Side-chain substitutions in a minibinder for an ester cyclase

The target is an ester cyclase from Actinomycetes, possibly a single domain of the protein. Its modelled binding site is a largely hydrophobic surface of helices and proline-rich loops, met here by a three-helix minibinder of 67 residues.

Target sequence: MDSSRDGRALGPRELGPRILDDLWNRRDVGVIDRHFGSEVVTHLPLPGQPVIKGTPGLRKLAEDMFAALPDLAYRAVEVVAAGDKVLVRGELTGTQRGFLMGIPPTGRSTRLTEHVILRFDGDRVVEMWQQADYLSVLSQLGITPPEGAGPLGTVAHTFRTVGRLGGLAVRDRIRQRKAAAR

Starting binder sequence: QSAAELFKDLLLAPAYGIVEKNPDDPDAKRFAEMLVTIALIVALQLGVLSPEEVQRQYQRFMDFANR

Here is the predicted structure of the unmutated complex.
Amino acid sequence: MDSSRDGRALGPRELGPRILDDLWNRRDVGVIDRHFGSEVVTHLPLPGQPVIKGTPGLRKLAEDMFAALPDLAYRAVEVVAAGDKVLVRGELTGTQRGFLMGIPPTGRSTRLTEHVILRFDGDRVVEMWQQADYLSVLSQLGITPPEGAGPLGTVAHTFRTVGRLGGLAVRDRIRQRKAAAR
Amino acid sequence: QSAAELFKDLLLAPAYGIVEKNPDDPDAKRFAEMLVTIALIVALQLGVLSPEEVQRQYQRFMDFANR
């Protein structure tokens, strides 16, 4: 009898995907305080802040994701556990209605595939590593050049994209001024 | 050089240019920072720059923009 299935002693394999599902699908930011150590270290593959220390920064990350993608949905695709760690291969989907990776809202739908490794000390997450296909997200938002573009096509696309991002940023600033004046 | 690598390099130059031409405009600085962030995500995901190099280039831009 596999003791991991008795339901009374949950390990990383059961806890990891459950925590991620509660966080993303139920928007339960409180799981961070209940199931993460207060000194949790989070590693993200992004410029500017590759390491977030503590639960307050992790809560802000989650809140920013909900603001960016109000219809955010999550699906754990594959779960692999070894010792005190679990890897969850998952998928986040949503429509960009707020700032995502510093990009003003585009209104486009996106699907992000990610790998998250959670390291447990007992039943609490104490370290987390995230890796995701951010190039695919940029492509889905219309940022990166089309596949197969030549050098002239890439130059043309780049100038067009800078202009589009400028326009989106201006429109968002105007919307915020109108909201503040009312 | 791939299209993605060219795209990345083409974003960095205008980001510095925007700040240089608009040294007192905080909106221009934020826009330039967005371009740098996009370029560095591309560089990181393609393996063109190491994570350490990405953070060094990000910080170099921020130091330039805030001088």
């Amino acid at each position: 009898m596999d003791s991991s299935r008795d339901g009374r002693a949950l390990g990383p394999r059961e806890l990891g995907p459950r925590i991620l599902d509660d966080l993303w699908n139920r928007r339960d930011v409180g799981v961070i305080d209940r199931h993460f150590g207060s000194e949790v270290v989070t590693h993200l593959p992004l410029p500017g802040q590759p390491v977030i220390k503590g639960t307050p920064g992790l809560r802000k990350l989650a809140e920013d994701m909900f603001a960016a993608l109000p219809d955010l949905a999550y699906r754990a695709v594959e779960v692999v556990a070894a010792g005190d760690k679990v890897l969850v291969r998952g998928e986040l989907t949503g429509t960009q209605r707020g700032f995502l990776m510093g990009i003003p809202p585009t209104g486009r739908s996106t699907r992000l595939t990610e790998h998250v490794i959670l390291r447990f000390d007992g039943d609490r997450v104490v370290e987390m590593w995230q890796q995701a296909d951010y190039l695919s997200v940029l492509s889905q938002l219309g940022i990166t050049p089309p596949e197969g573009a030549g050098p002239l096509g890439t130059v043309a696309h780049t100038f067009r994209t800078v202009g589009r991002l400028g326009g989106l940023a201006v429109r968002d600033r105007i919307r915020q001024r109108k909201a503040a004046a009312r | 050089q791939s299209a993605a690598e060219l795209f990345k390099d083409l974003l960095l130059a205008p980001a510095y240019g925007i700040v240089e031409k608009n040294p007192d405009d905080p909106d221009a600085k934020r826009f330039a920072e967005m371009l740098v962030t996009i370029a560095l995500i591309v560089a990181l995901q393609l393996g063109v720059l190491s994570p350490e190099e990405v953070q060094r280039q990000y910080q170099r831009f921020m130091d330039f923009a805030n001088r």

Each round alters the parent sequence, meaning the best design so far. All structures and binding effects are computed predictions that only experiments could confirm.

True or false: I41V is predicted to cost the binder some of its binding? True, and the loss is large. Ile41, on the binder's second helix, rests against target Leu46, Pro47 and Leu138. Valine keeps Leu138 and picks up Ile143 but loses the other two, and the binder sits differently. The shorter side chain may be unable to span the target's loop and helix.

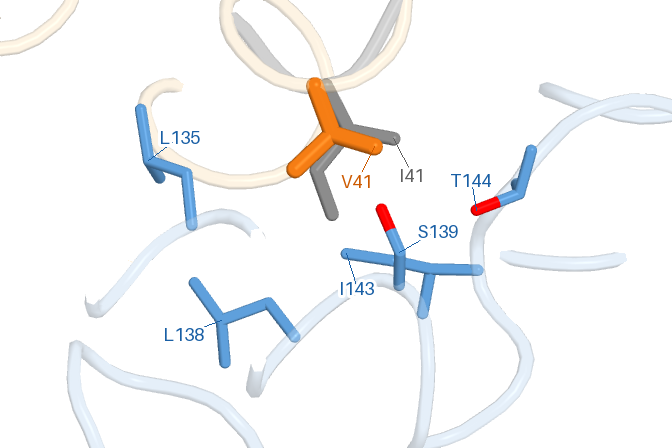
I41V near target Leu135, Leu138 and Ile143, with the old binder laid onto the new pose, the old side chain gray, the new one orange and target residues blue. Dashes in these pictures mark polar contacts in a single prediction; the text counts only contacts that most of the models share.

Does A3D weaken or strengthen predicted binding? It weakens it greatly. Ala3, on the binder's first helix, only grazes target Pro145, Ala149 and Thr154, yet the aspartate variant cannot be placed reliably. Such light contacts do not explain the loss, though a charge may be costly to shield from water here.

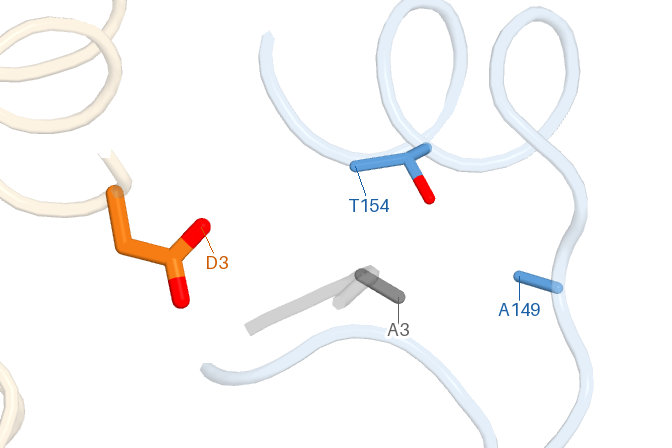
A3D laid onto the earlier design's pose, beside target Ala149 and Thr154.

Is modelled binding increased, decreased or unchanged by F31Y with Q55I? Sharply decreased, with no dependable binding arrangement. In the parent sequence, Phe31 lies against target Val162, Leu165 and Gly166, while Gln55 hydrogen-bonds to the backbone of target Leu46 and Gly48. Tyrosine brings a hydroxyl to a nonpolar patch and isoleucine cannot make those bonds, so either could be responsible.

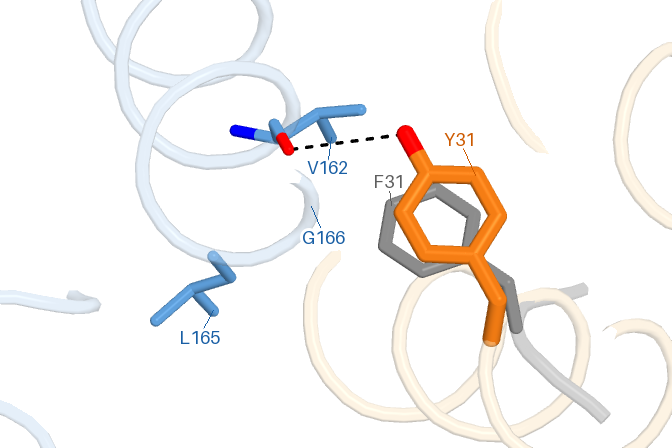
F31Y beside target Val162, Leu165 and Gly166.

True or false: L46K is expected to reduce binding? False; predicted binding rises greatly, and L46K enters the parent sequence. On the binder's second helix, lysine touches target Leu135 as leucine did. Its hydrocarbon stem probably preserves that packing while its positive tip suits nearby target Glu147. Elsewhere, binder Phe31 gains target Ala169 and binder Ile41 gains Tyr134, while contacts with target Pro45, Pro104 and Thr144 fade.

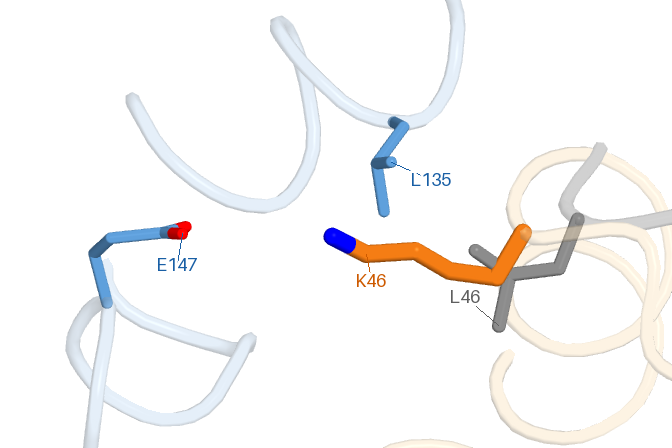
L46K beside target Leu135 and Glu147.

Does Q45R weaken or strengthen computed binding? It weakens it severely, leaving the binder's position uncertain. Gln45, on the binder's second helix, hydrogen-bonds to the backbone of target Ala132, Tyr134 and Leu135 and nestles against the latter two. Arginine is longer and lacks the amide oxygen that accepts hydrogen bonds, so it probably cannot reproduce this fit.

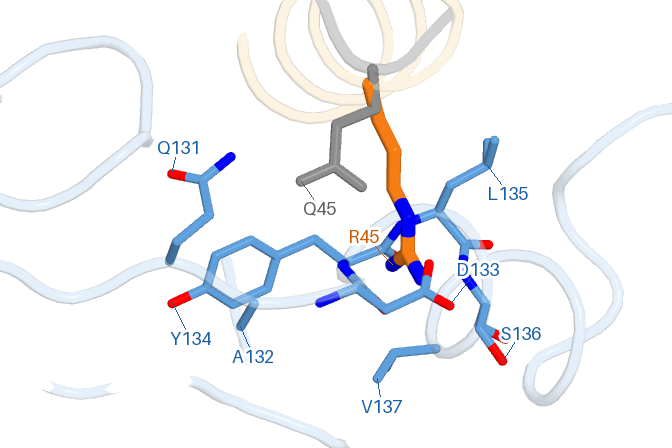
Q45R laid onto the earlier design's pose, near target Ala132, Tyr134 and Leu135.

Does I41H leave predicted binding increased, decreased or unchanged? Greatly decreased, and no convincing complex emerges. Binder Ile41 now sits among target Leu46, Pro47, Tyr134 and Leu138. Histidine's flat, polar ring seems a poor replacement for a branched hydrocarbon in these surroundings.

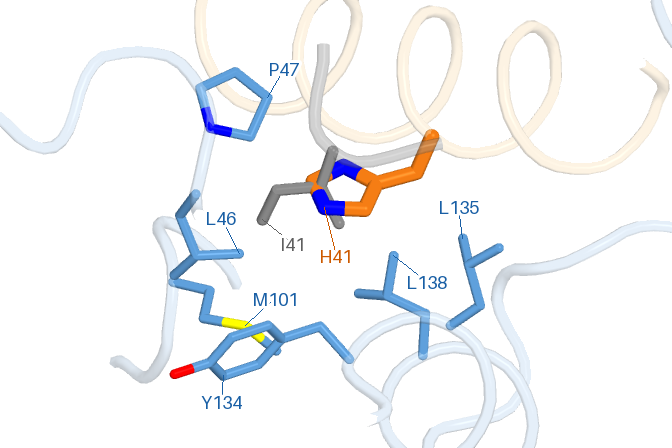
I41H among target Leu46, Pro47, Tyr134 and Leu138.

True or false: L10Q with Q45W would lower modelled binding? True, by a wide margin, and the binder finds no reliable seat. Binder Leu10 normally meets target Val155 and Thr158, where glutamine would add polarity. Tryptophan puts a bulky ring in place of binder Gln45's backbone-binding amide. The pairing leaves each substitution's share unknown.

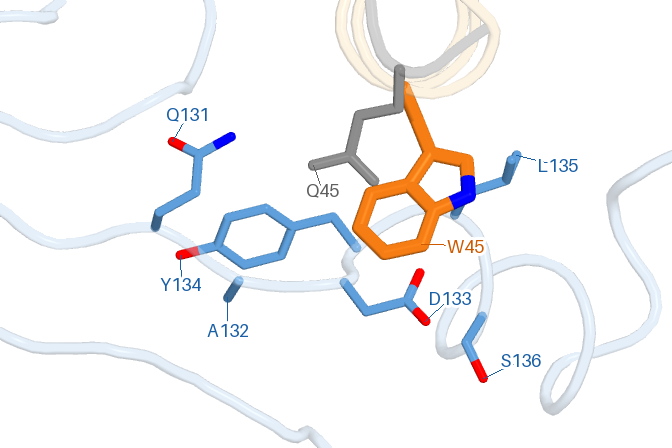
Q45W laid onto the earlier design's pose, near target Ala132, Tyr134 and Leu135.

Is V54L expected to weaken or strengthen binding? To weaken it greatly. Val54, on the binder's third helix, touches target Pro47, whereas the leucine variant has no well-defined placement. Both residues are hydrophobic, so extra length or different branching is the likelier problem.

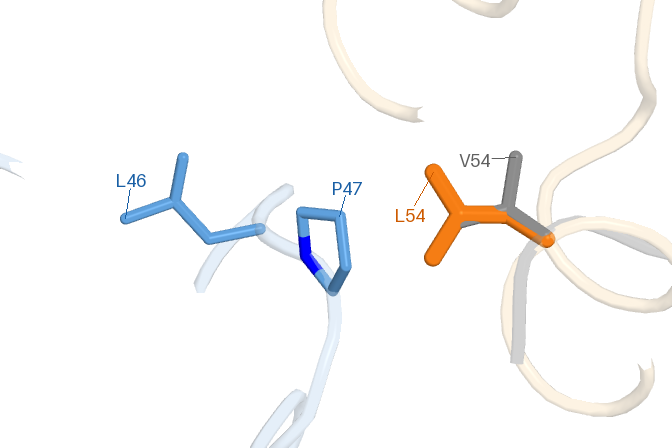
V54L laid onto the earlier design's pose, beside target Leu46 and Pro47.

Is computed binding increased, decreased or unchanged with M34Y? Heavily decreased, with the bound arrangement in doubt. Met34, on the binder's second helix, fits against target Gly102, Ile103 and Leu165. Flexible methionine can probably follow a space between loop and helix that a rigid ring cannot.

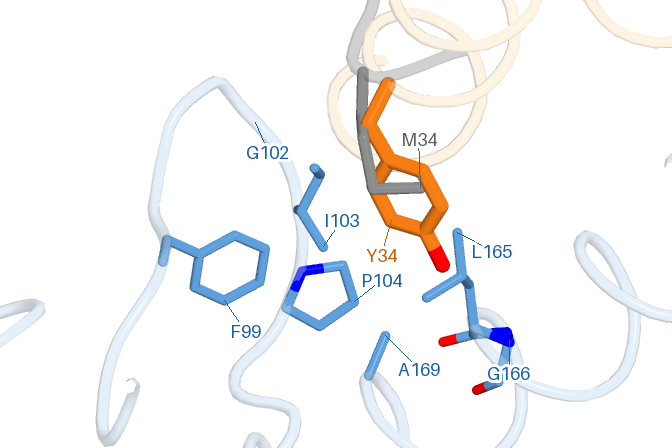
M34Y near target Gly102, Ile103 and Leu165.

True or false: I41Y is predicted to sacrifice binding? True, a great deal of it. Isoleucine's contacts with target Leu46, Pro47, Tyr134 and Leu138 give way to an unreliable complex. With smaller valine, polar histidine and larger tyrosine all faring badly, this position appears to need isoleucine's shape as well as its hydrophobicity.

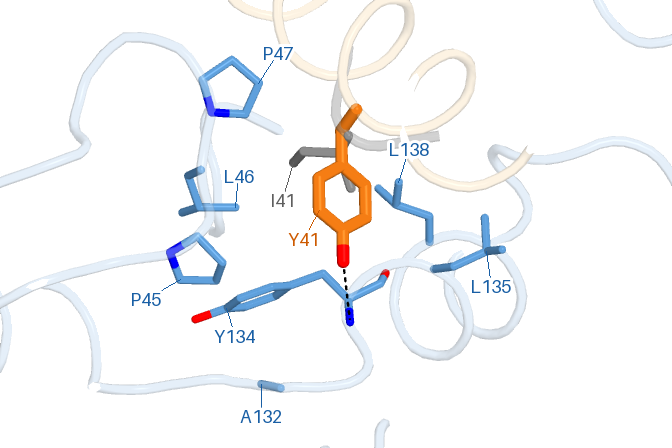
I41Y among target Leu46, Pro47, Tyr134 and Leu138.

Do L44T and Y58S together weaken or strengthen modelled binding? They weaken it greatly, and the binder's orientation becomes unclear. Binder Leu44 only brushes target Pro45 in this parent sequence, while binder Tyr58 covers Pro47 and Gly48. Losing that aromatic cover is a plausible cause, but threonine, which is less suited to helices, may contribute.

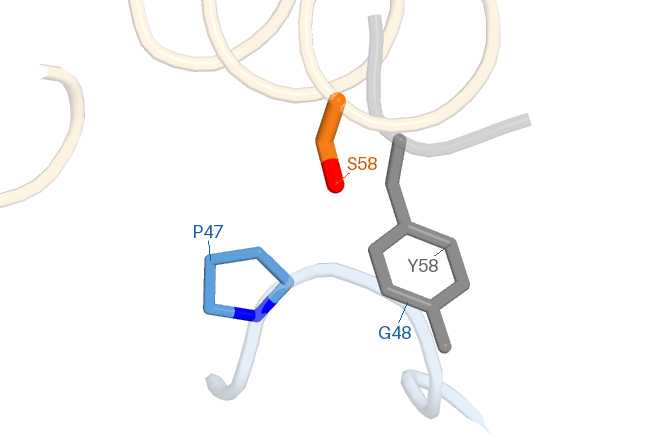
Y58S beside target Pro47 and Gly48.

Is predicted binding increased, decreased or unchanged by V48L with Q55E? Increased, and both join the parent sequence. Binder position 48, in a loop, makes no lasting target contact with either side chain. Glu55, on the third helix, keeps glutamine's contacts with target Pro47 and Pro50 and its bond to the Gly48 backbone, but loses the bond to Leu46. Binder Phe7 and Leu44 regain target Thr144 and Pro45, respectively. These shifts do not clearly explain the gain, and neither substitution can be credited alone.

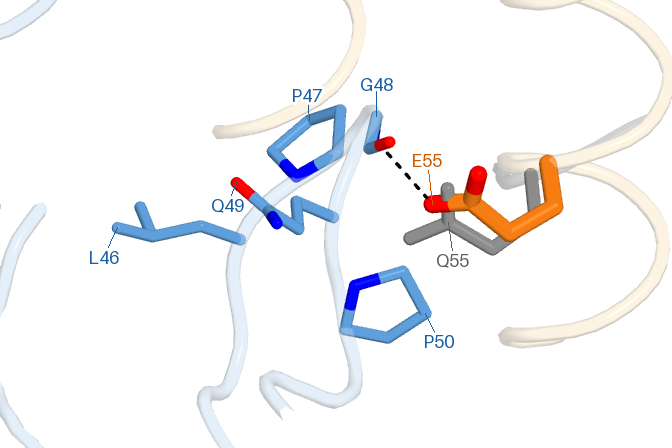
Q55E beside target Leu46, Pro47, Gly48 and Pro50.

True or false: L40V would cost some computed binding? True; the drop is large, and no trustworthy fit remains. Leu40, on the binder's second helix, leans on target Pro47. Valine is shorter and favors helices less, so it may fall short of the proline or unsettle the helix.

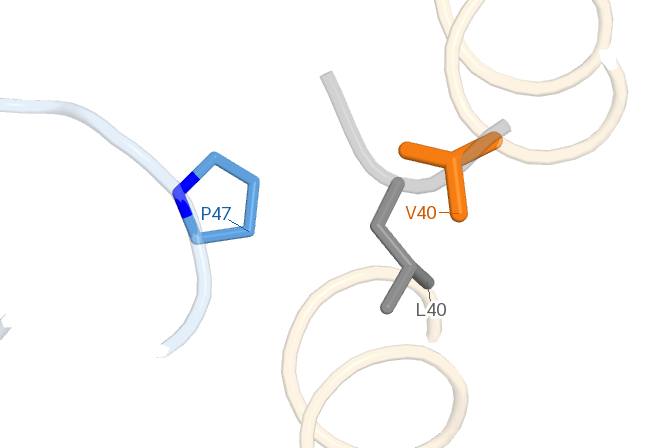
L40V beside target Pro47.

Does L44Q weaken or strengthen predicted binding? Neither; it is about steady, and the parent sequence stays. Binder Leu44 rests on target Pro45, which glutamine only skims, and binder Glu55 loses its contact with target Pro47. The tolerance suggests that position 44 is peripheral.

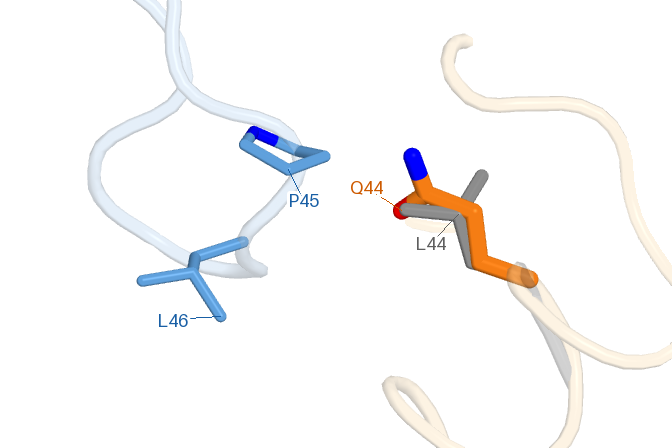
L44Q beside target Pro45 and Leu46.

Does L10F leave modelled binding increased, decreased or unchanged? Essentially unchanged, so leucine stays. On the binder's first helix, phenylalanine retains target Val155 and Thr158 and adds Phe159. Binder Leu35 gains target Val162, while binder Leu6 loses Thr154. There seems to be room for a larger hydrophobic residue, but no net benefit.

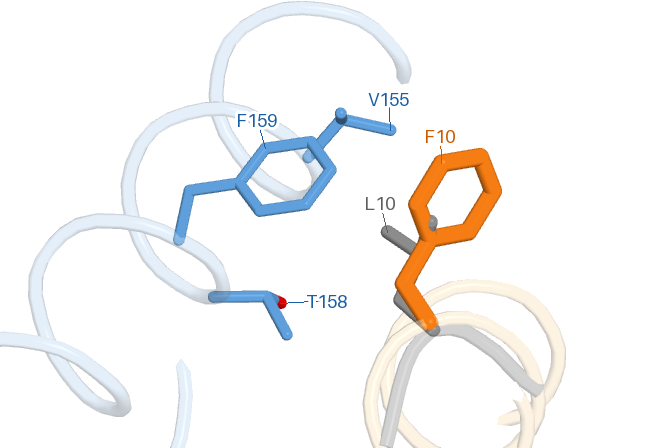
L10F beside target Val155, Thr158 and Phe159.

True or false: L6F with I38K is expected to lose binding? True, on a large scale, with no credible docking arrangement. Binder Leu6 ordinarily meets target Pro151 and Thr154, and binder Ile38 sits among Ile103, Leu138 and Ile143. Burying lysine's charge in that hydrophobic cluster would probably be costly, although crowding by phenylalanine cannot be excluded.

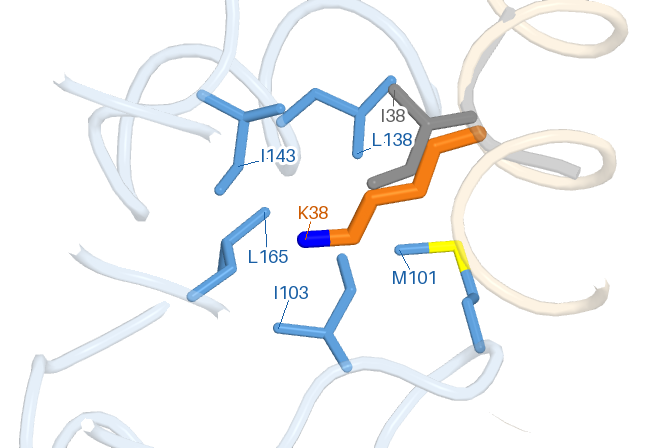
I38K laid onto the earlier design's pose, among target Ile103, Leu138 and Ile143.

Do A3Y and E55S together weaken or strengthen computed binding? Neither; it holds about level, and the pair is not kept. Where binder Ala3 made only glancing contact, tyrosine lies against target Gly150, Pro151 and Thr154. Serine gives up binder Glu55's contacts with target Pro47, Gly48 and Pro50. A gain may offset a loss, or both may matter little.

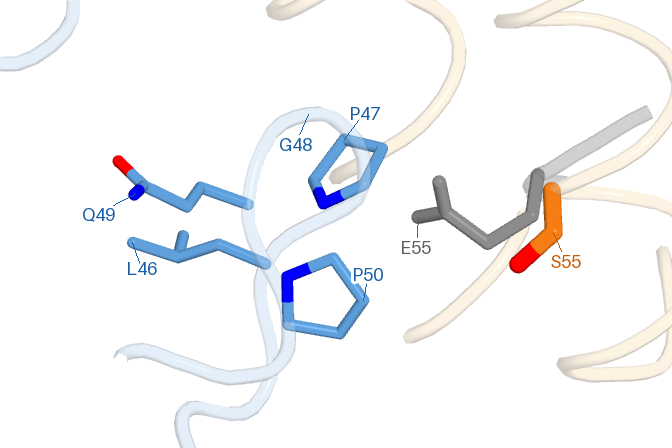
E55S near target Pro47, Gly48 and Pro50.

Is predicted binding increased, decreased or unchanged by P14I? Increased, and the substitution is kept. Pro14, in the binder's first helix, has no persistent target contact, whereas isoleucine reaches target Phe159 and Val162. Binder Leu35 also gains Val162. Wider hydrophobic coverage probably helps, and removing proline may steady the helix.

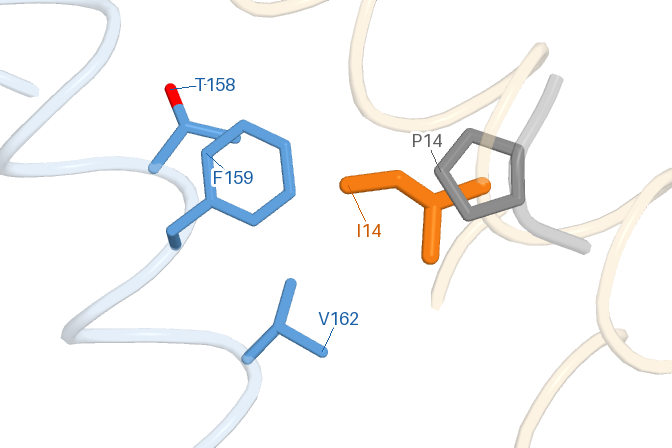
P14I beside target Thr158, Phe159 and Val162.

Which design is best overall? The one carrying P14I, L46K, V48L and Q55E, which is predicted to bind far better than the start. Its interface is modelled with confidence and includes a salt bridge from binder Lys46 to target Glu147.

Its sequence: QSAAELFKDLLLAIAYGIVEKNPDDPDAKRFAEMLVTIALIVALQKGLLSPEEVERQYQRFMDFANR

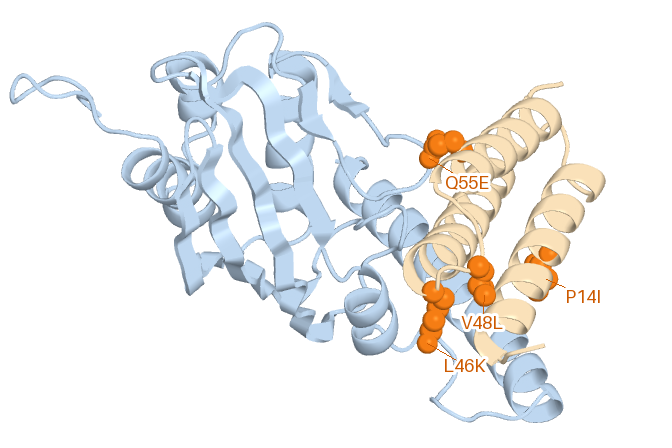
The whole final complex, with the target pale blue, the binder pale orange and the side chains that differ from the start as orange spheres.

What does this target want from a binder? The predictions favor a closely fitted second helix, with Ile41 spanning the target's Pro47 loop and Leu138, the Gln45 amide bonding to target backbone, flexible Met34 beside target Ile103, and probably a nonpolar residue at 38. Binder Leu40, Val54 and Tyr58 supply hydrophobic cover for target Pro47, while binder Ile14 and Phe31 cover the helix bearing target Val162. Charge suits places where it has a partner, as binder Lys46 has in target Glu147 and binder Asp27 in target Arg173. Binder position 10 accepts leucine or phenylalanine, position 44 tolerates glutamine, and Leu48 with Glu55 is favored as a pair.

The predictions argue against shortening binder residues 40 or 41, lengthening 54, putting rings at 34 or 41, replacing the amide at 45 with something larger, or placing aspartate at 3. Around target Pro47, even a one-carbon change in a hydrophobic side chain can bring a large predicted loss.